Q: The starting design is a nanobody against an HTH cro/C1-type domain-containing protein from Christensenella.

Target: MVMKKFKLLRLKMYDQDITQEDIAQHIANVLNNTCSISHISDLFNGRSSWRMDEAYAVLDLLKVPHSELHKYFPKDGERSCFVQI

Starting nanobody: DVQLVESGGGSVQAGGSLRLSCAASGKTSSIRRMGWFRQAPGKEREGVAAGATSSDTTYYADSVKGRFTVSLDNAENTVYLQMNSLKPEDTALYYCAASTLPRRDGLRPHIYLYWGQGTQVTVSS

Predicted structure:
């Protein structure tokens, strides 16, 4: 079973055909900084913590209200029970 | 945030011309693409024309190639659509849209984050 953090976020991205590369590009352009693919991978796998400005930028890209932050960015990314090893 | 305001819509006879304008304001430095979409009643919203802010790359729907020209004025954060040789089938609500994504598939509506309210174009025979 593979554990997947941020299940609802990943589903929302899939539904809108938004990739992790798109997330990185969006964050870099909105926050005027560098955002590498490896940084995004670290965030999605829980090796690094999301900053609040990064999380809000992602919600903007996905057209999700900021009031739903905790739904998509729960504490520790809330792993799926369908994780495959 | 980014706000988009369209202008230039109206009614015209077939064969005529219109020029649409869309001014962006707010956090415009994040914009990487601007473009035009349209939606006729009962149809899906479709891409018409788009351009990138960092290159001369442009995209056109096949139905408008040779008749419509998109251009960007990066200094004014404004996109234009020159529409020539208009046909009744061009009748639609025209939307300005902007994206923070530099992707090459520039006529797909879901990659566009910011949208104007739309301006009506009506072409009579």
């Amino acid at each position: 079973m593979v554990m997947k953090k941020f299940k609802l976020l990943r589903l929302k991205m899939y539904d809108q055909d938004i990739t992790q590369e798109d997330i990185a590009q969006h964050i870099a352009n909105v926050l005027n900084n560098t955002c590498s693919i490896s940084h995004i991978s670290d965030l999605f796998n829980g090796r690094s913590s999301w900053r609040m400005d990064e999380a809000y930028a992602v919600l903007d890209l996905l057209k999700v209200p900021h009031s739903e932050l905790h739904k998509y960015f729960p504490k520790d990314g809330e792993r799926s029970c369908f994780v495959q090893i | 945030d980014v706000q988009l305001v369209e202008s230039g819509g109206g009614s015209v006879q077939a064969g005529g011309s219109l020029r649409l304008s869309c001014a962006a304001s707010g956090k415009t430095s994040s914009i990487r693409r601007m473009g035009w979409f349209r939606q006729a009643p009962g149809k899906e919203r479709e891409g018409v024309a788009a351009g990138a802010t960092s290159s001369d790359t442009t995209y056109y729907a096949d139905s408008v190639k040779g008749r419509f020209t998109v251009s960007l004025d990066n200094a004014e954060n404004t996109v234009y659509l020159q529409m020539n040789s208009l046909k009744p089938e061009d009748t639609a609500l025209y939307y300005c849209a902007a994206s923070t994504l530099p992707r090459r598939d520039g006529l797909r509506p879901h990659i566009y984050l910011y949208w104007g309210q739309g301006t009506q174009v009506t072409v009579s025979s």

How does it sit on the target?

A: Mostly through CDR3. With residues numbered sequentially along each chain, its T100 and L101 lie against the target helix carrying D22, H26 and N29, while its L113 rests by target D60, L61 and K63. The binder's R103 and R108 form salt bridges with D17 in a target loop, and CDR1 touches target N29 and V30. Structures and outcomes alike are computed, so every verdict comes from a prediction rather than an experiment.

Q: What does L101F do?

A: The binder's L101 nestles against target D22, H26 and L61. The change is predicted to be strongly deleterious, and no reliable pose emerges. A rigid aromatic ring is probably too bulky for the space leucine fills.

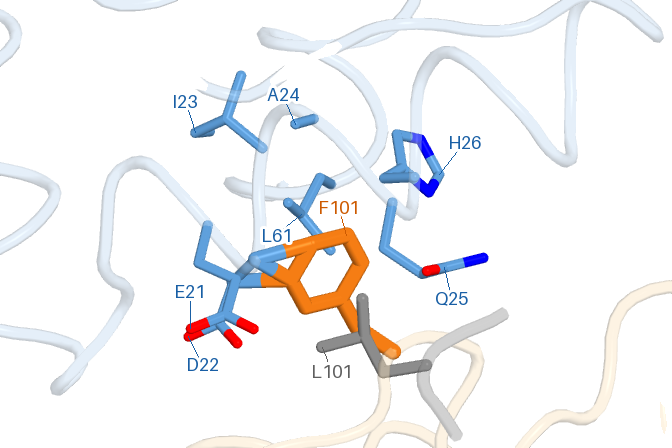
L101F, with the old side chain gray, the new one orange, and target residues including D22, H26 and L61 blue. Each close-up shows one of several predicted models, with close polar atoms joined by dashes; the description keeps to bonds found in a majority of the models.

Q: And L101F+R108E+H110G?

A: Besides L101, this alters R108, which pairs with target D17, and H110, which grazes target Q16, D17 and K63. The design is predicted to be strongly deleterious, with no dependable placement. Glutamate might repel D17, but L101F alone could account for the loss.

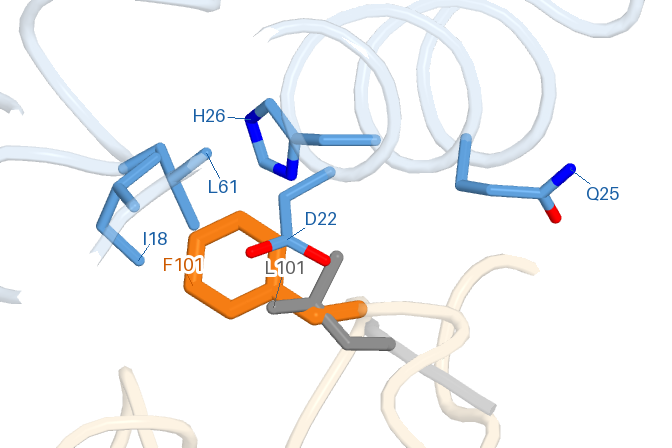
L101F laid onto the earlier design's pose, near target D22, Q25, H26 and L61.

Q: What about S30H+R32A+R108K?

A: In CDR1, S30 rests on target V30 and R32 hydrogen-bonds to target N29, while R108 in CDR3 pairs with target D17. Together the changes are predicted to be deleterious. The pose is too uncertain to show new contacts. Alanine cannot make arginine's side-chain hydrogen bond, which may matter, although no change is isolated here.

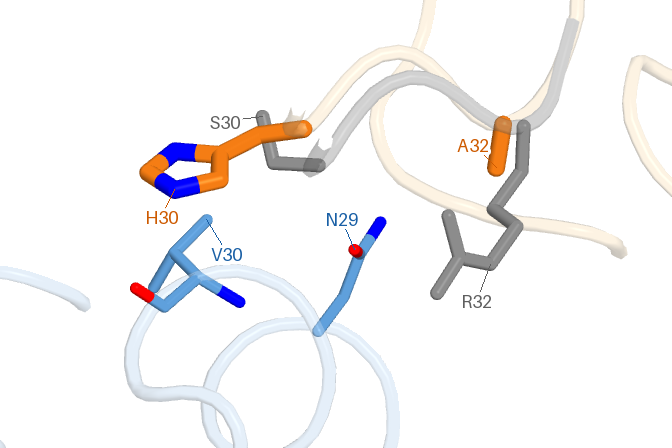
S30H+R32A beside target N29 and V30.

Q: How does L113N fare?

A: The binder's L113 lies against target D60, L61 and K63. Asparagine is predicted to be strongly deleterious, leaving the nanobody without a convincing pose. A small polar amide is presumably a poor partner for L61 and the hydrocarbon stem of K63.

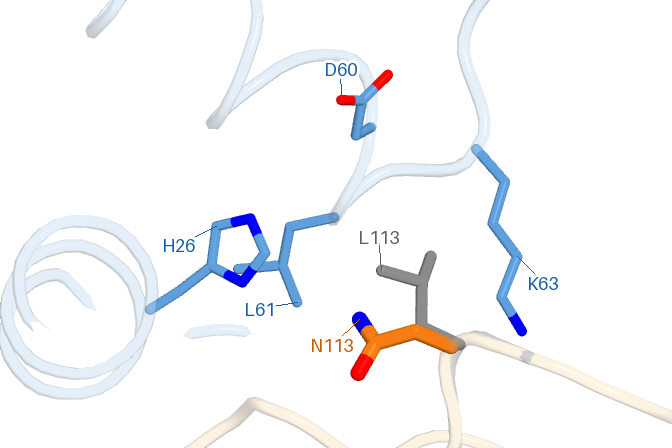
L113N laid onto the earlier design's pose, with target H26, D60, L61 and K63.

Q: What happens with S29F+S30N+R108Y?

A: The binder's S29 only brushes target N32, its S30 touches target V30, and its R108 pairs with target D17. The predicted effect is strongly deleterious, and no trustworthy pose results. Losing the salt bridge or crowding CDR1 could each contribute. The starting design remains the incumbent, the best so far.

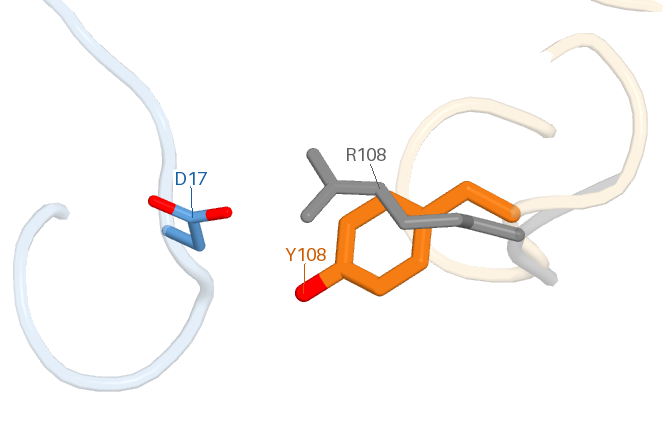
R108Y laid onto the earlier design's pose, beside target D17.

Q: What about L113I?

A: This replaces the leucine next to target D60, L61 and K63 with its isomer. It is predicted to be beneficial, and the design becomes the incumbent. I113 now concentrates its packing on target L61. Unlike asparagine, it keeps the position hydrophobic, and its branching may fit better, though the contacts alone do not explain the gain.

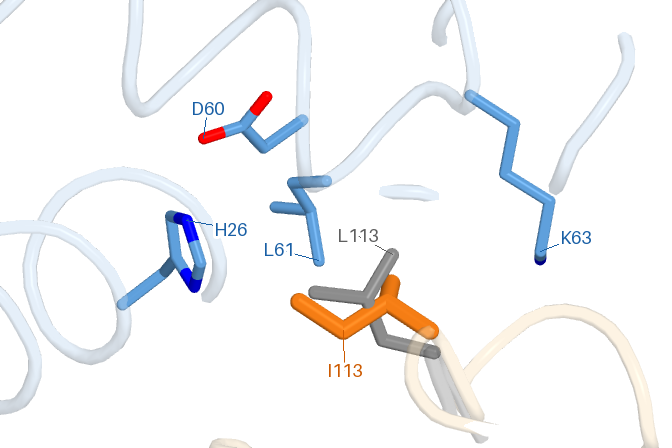
L113I among target H26, D60, L61 and K63.

Q: On that background, what does P102T do?

A: In the incumbent, P102 makes only glancing contact with target Q25. Threonine is predicted to be beneficial and is carried forward with I113. T102 hydrogen-bonds to Q25 through both backbone and side chain. The binder's L101 also gains contact with Q25, and its D105 no longer sits near the like-charged target D17. Threonine offers a backbone NH and a hydroxyl that proline lacks, and it may let the loop settle more comfortably against the helix.

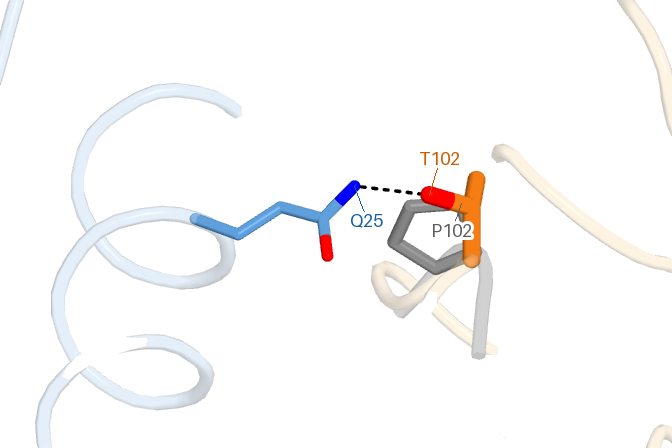
P102T next to target Q25.

Q: And A52S+H110N+I113L?

A: A52, in CDR2, has no consistent target contact. H110 now hydrogen-bonds to the backbone of target Q16 and, through its own backbone, to target K63, while I113 rests on target L61. The combination is predicted to be neutral, so the incumbent stays. S52 remains out of steady contact, N110 preserves histidine's bonds, and L113 touches target D60 and L61. The contacts do not explain why restoring leucine costs nothing here, so isoleucine's advantage may depend on context.

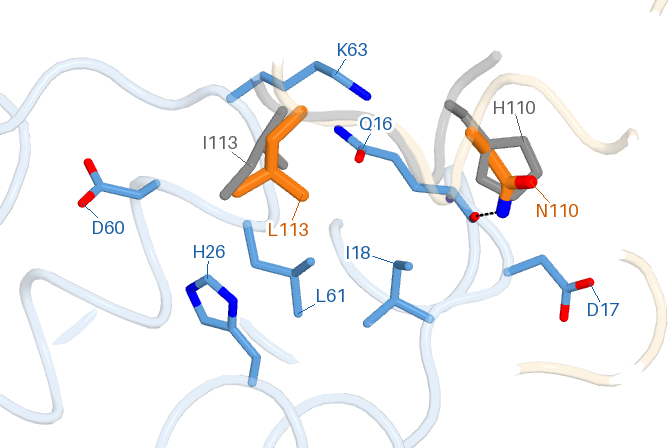
I113L+H110N with target residues including Q16, D60, L61 and K63.

Q: What does T100L do?

A: The binder's T100 lies against target H26 and hydrogen-bonds to it, while its backbone bonds to target N29. Leucine is predicted to be strongly deleterious, and the complex has no well-defined arrangement. The likely causes are the missing hydroxyl and extra bulk close to the helix.

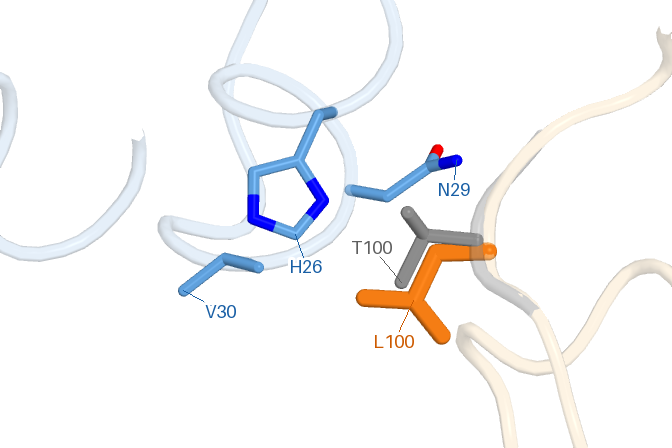
T100L facing target H26, N29 and V30.

Q: What about H110N by itself?

A: H110 bonds to the backbone of target Q16 and to target K63. The change is predicted to be neutral and is not kept. N110 makes the same bonds, suggesting that an amide can stand in for the imidazole. Elsewhere, binder R103 gains contact with target Q25 and binder R104 with target D22, while binder S30 loses its contact with target N29.

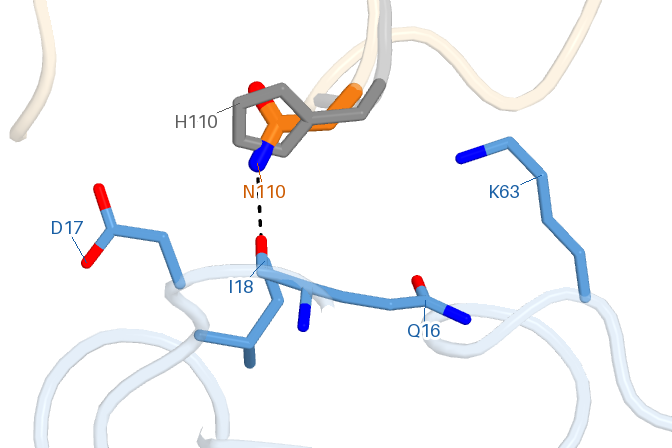
H110N near target Q16, D17, I18 and K63.

Q: How does R32Y fare?

A: The binder's R32 both leans on target N29 and hydrogen-bonds to it. Tyrosine is predicted to be deleterious. Y32 keeps the packing but loses the bond, and binder S30 slips off N29 too. Added CDR3 contacts with target D22, Q25 and V30 do not compensate. The polar link to N29 probably matters, which would also fit the design containing R32A.

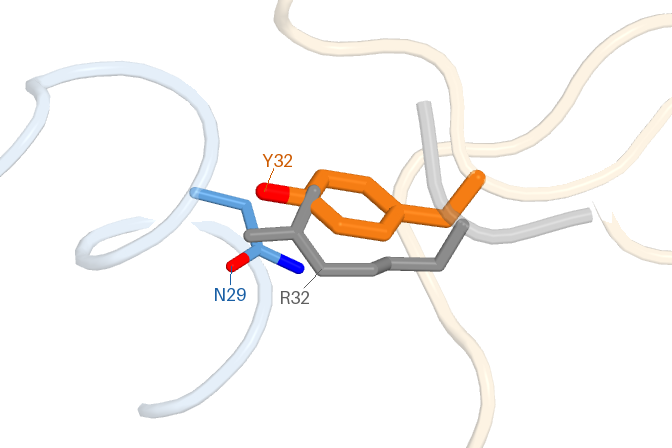
R32Y beside target N29.

Q: And A52S alone?

A: The binder's A52 makes no lasting contact with the target. Serine is predicted to be neutral, and the incumbent is unchanged. S52 finds no steady partner either, which probably explains the indifference. A hydrogen bond from binder K27 to the backbone of target V30 disappears without evident cost.

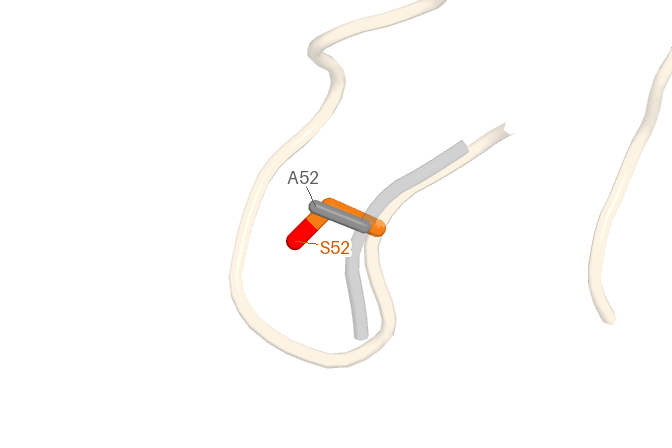
A52S, with no target residue close enough to be drawn.

Q: What happens with R33Q+P109E+H110N?

A: Neither R33 in CDR1 nor P109 in CDR3 steadily touches the target, while H110 bonds to target Q16 and K63. This design is predicted to be beneficial and becomes the incumbent, with all three changes kept. Q33 has no regular partner, and E109 just grazes target K63. N110 holds the bond to the Q16 backbone but loses the one to K63, and binder K27 loses its bond to target V30.

These contacts do not explain the gain. H110N alone is neutral, which points to the other changes or to the combination. Glutamate near a lysine, or a loop freed from proline, might help, but no single change earns the credit.

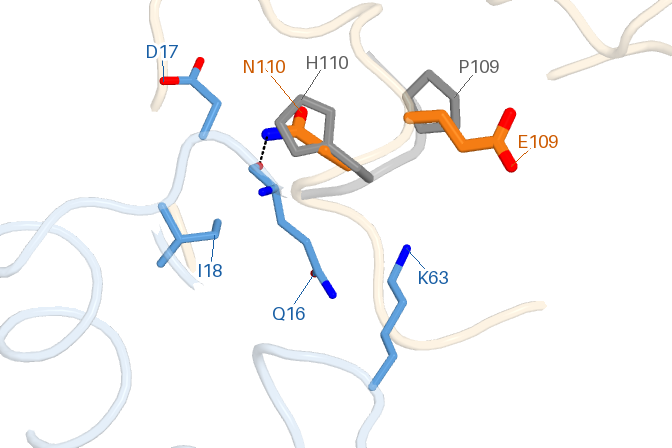
H110N+P109E with target Q16, D17, I18 and K63.

Q: From there, what does N110Y do?

A: The binder's N110 hydrogen-bonds to the backbone of target Q16. Tyrosine is predicted to be strongly deleterious. Y110 lies against Q16 without that bond, although its backbone bonds to target K63. Histidine and asparagine both reach the Q16 backbone, so the site seems to suit a compact polar group, and tyrosine may simply be too long.

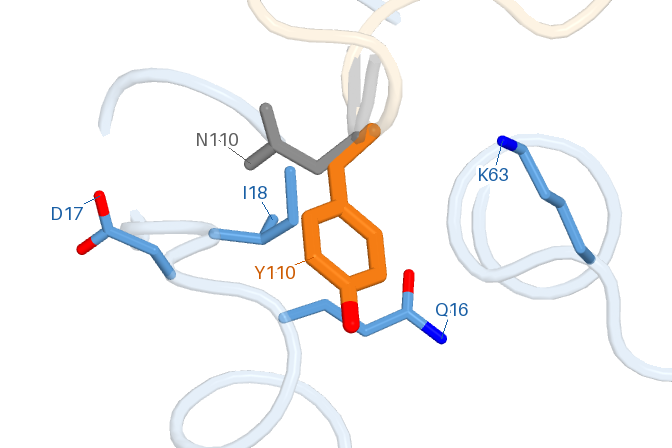
N110Y near target Q16, D17, I18 and K63.

Q: What about T100K?

A: T100 still sits against target H26, bonding to it and, by its backbone, to target N29. The predicted effect is strongly deleterious, with no credible pose. Since both hydrophobic leucine and charged lysine fare badly, the position probably depends on threonine's small size, its hydroxyl or both.

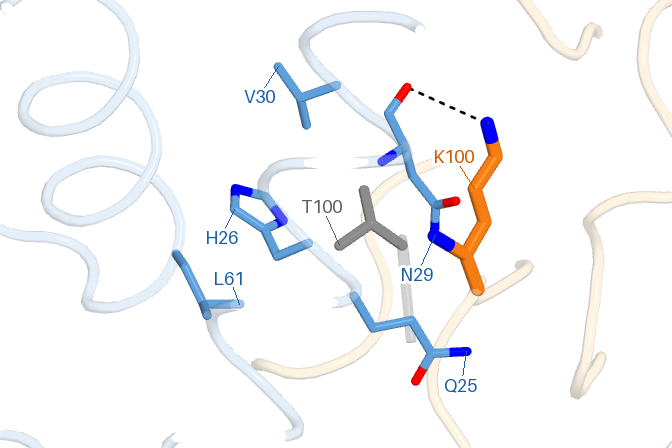
T100K with target residues including H26, N29 and L61.

Q: And R103K?

A: The binder's R103 forms salt bridges with target D17 and D22 and lies against D22. Lysine is predicted to be neutral, so arginine stays. K103 has no stable target contact, but the neighbouring binder R104 now forms a salt bridge with D17, bonds to its backbone and touches D22. That handover probably cushions the change.

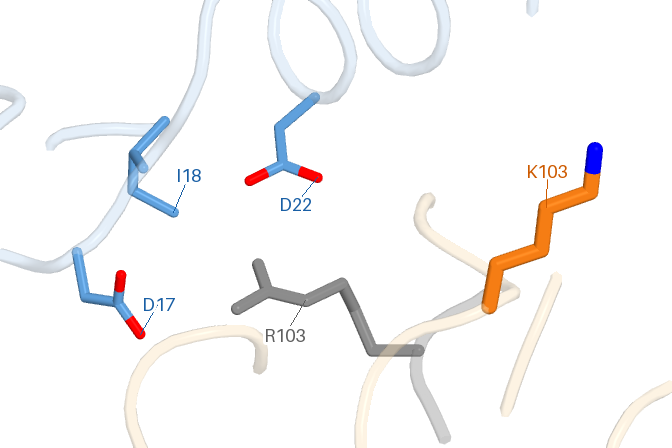
R103K beside target D17, I18 and D22.

Q: Which design is best overall?

A: The one carrying R33Q+P102T+P109E+H110N+L113I. Relative to the start, these changes together are predicted to be strongly beneficial, though confidence in the modelled interface is only moderate and real binding is unknown.

Final nanobody: DVQLVESGGGSVQAGGSLRLSCAASGKTSSIRQMGWFRQAPGKEREGVAAGATSSDTTYYADSVKGRFTVSLDNAENTVYLQMNSLKPEDTALYYCAASTLTRRDGLRENIYIYWGQGTQVTVSS

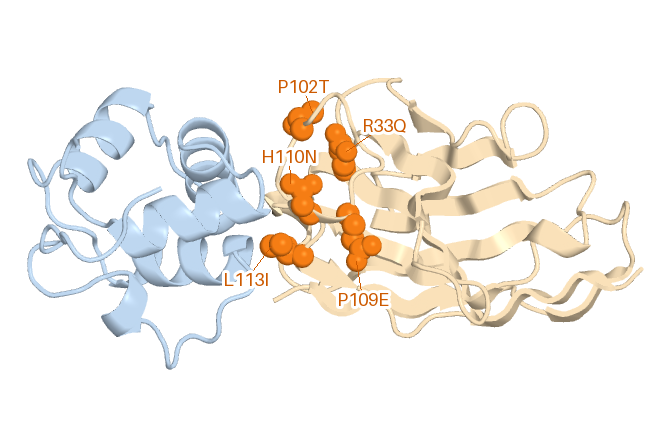
The whole final complex, with the target pale blue, the binder pale orange and the side chains that differ from the start as orange spheres.

Q: So what does this target want from a binder?

A: The predictions favor a CDR3 fitted closely to the target's helical surface around H26 and L61. On the binder, that means a small, hydrogen-bonding threonine at 100, leucine at 101 and an aliphatic residue at 113, with isoleucine holding an edge that may depend on context. Threonine is preferred to proline at 102, where the backbone can bond to target Q25.

Around that core, they favor polar partners: arginine at 32 for target N29, asparagine or histidine at 110 for the backbone of target Q16, and positive charge facing target D17 and D22. The binder's R103 and R108 supply that charge, although R104 can apparently cover for R103, and R108 is never changed alone. Q33 and E109 are supported only in combination with N110, while position 52 accepts alanine or serine.

The predictions argue against larger side chains at 100, phenylalanine at 101, tyrosine at 32 or 110, and a polar amide at 113. At these positions, close fit and well-placed hydrogen bonds appear to count for more than added bulk.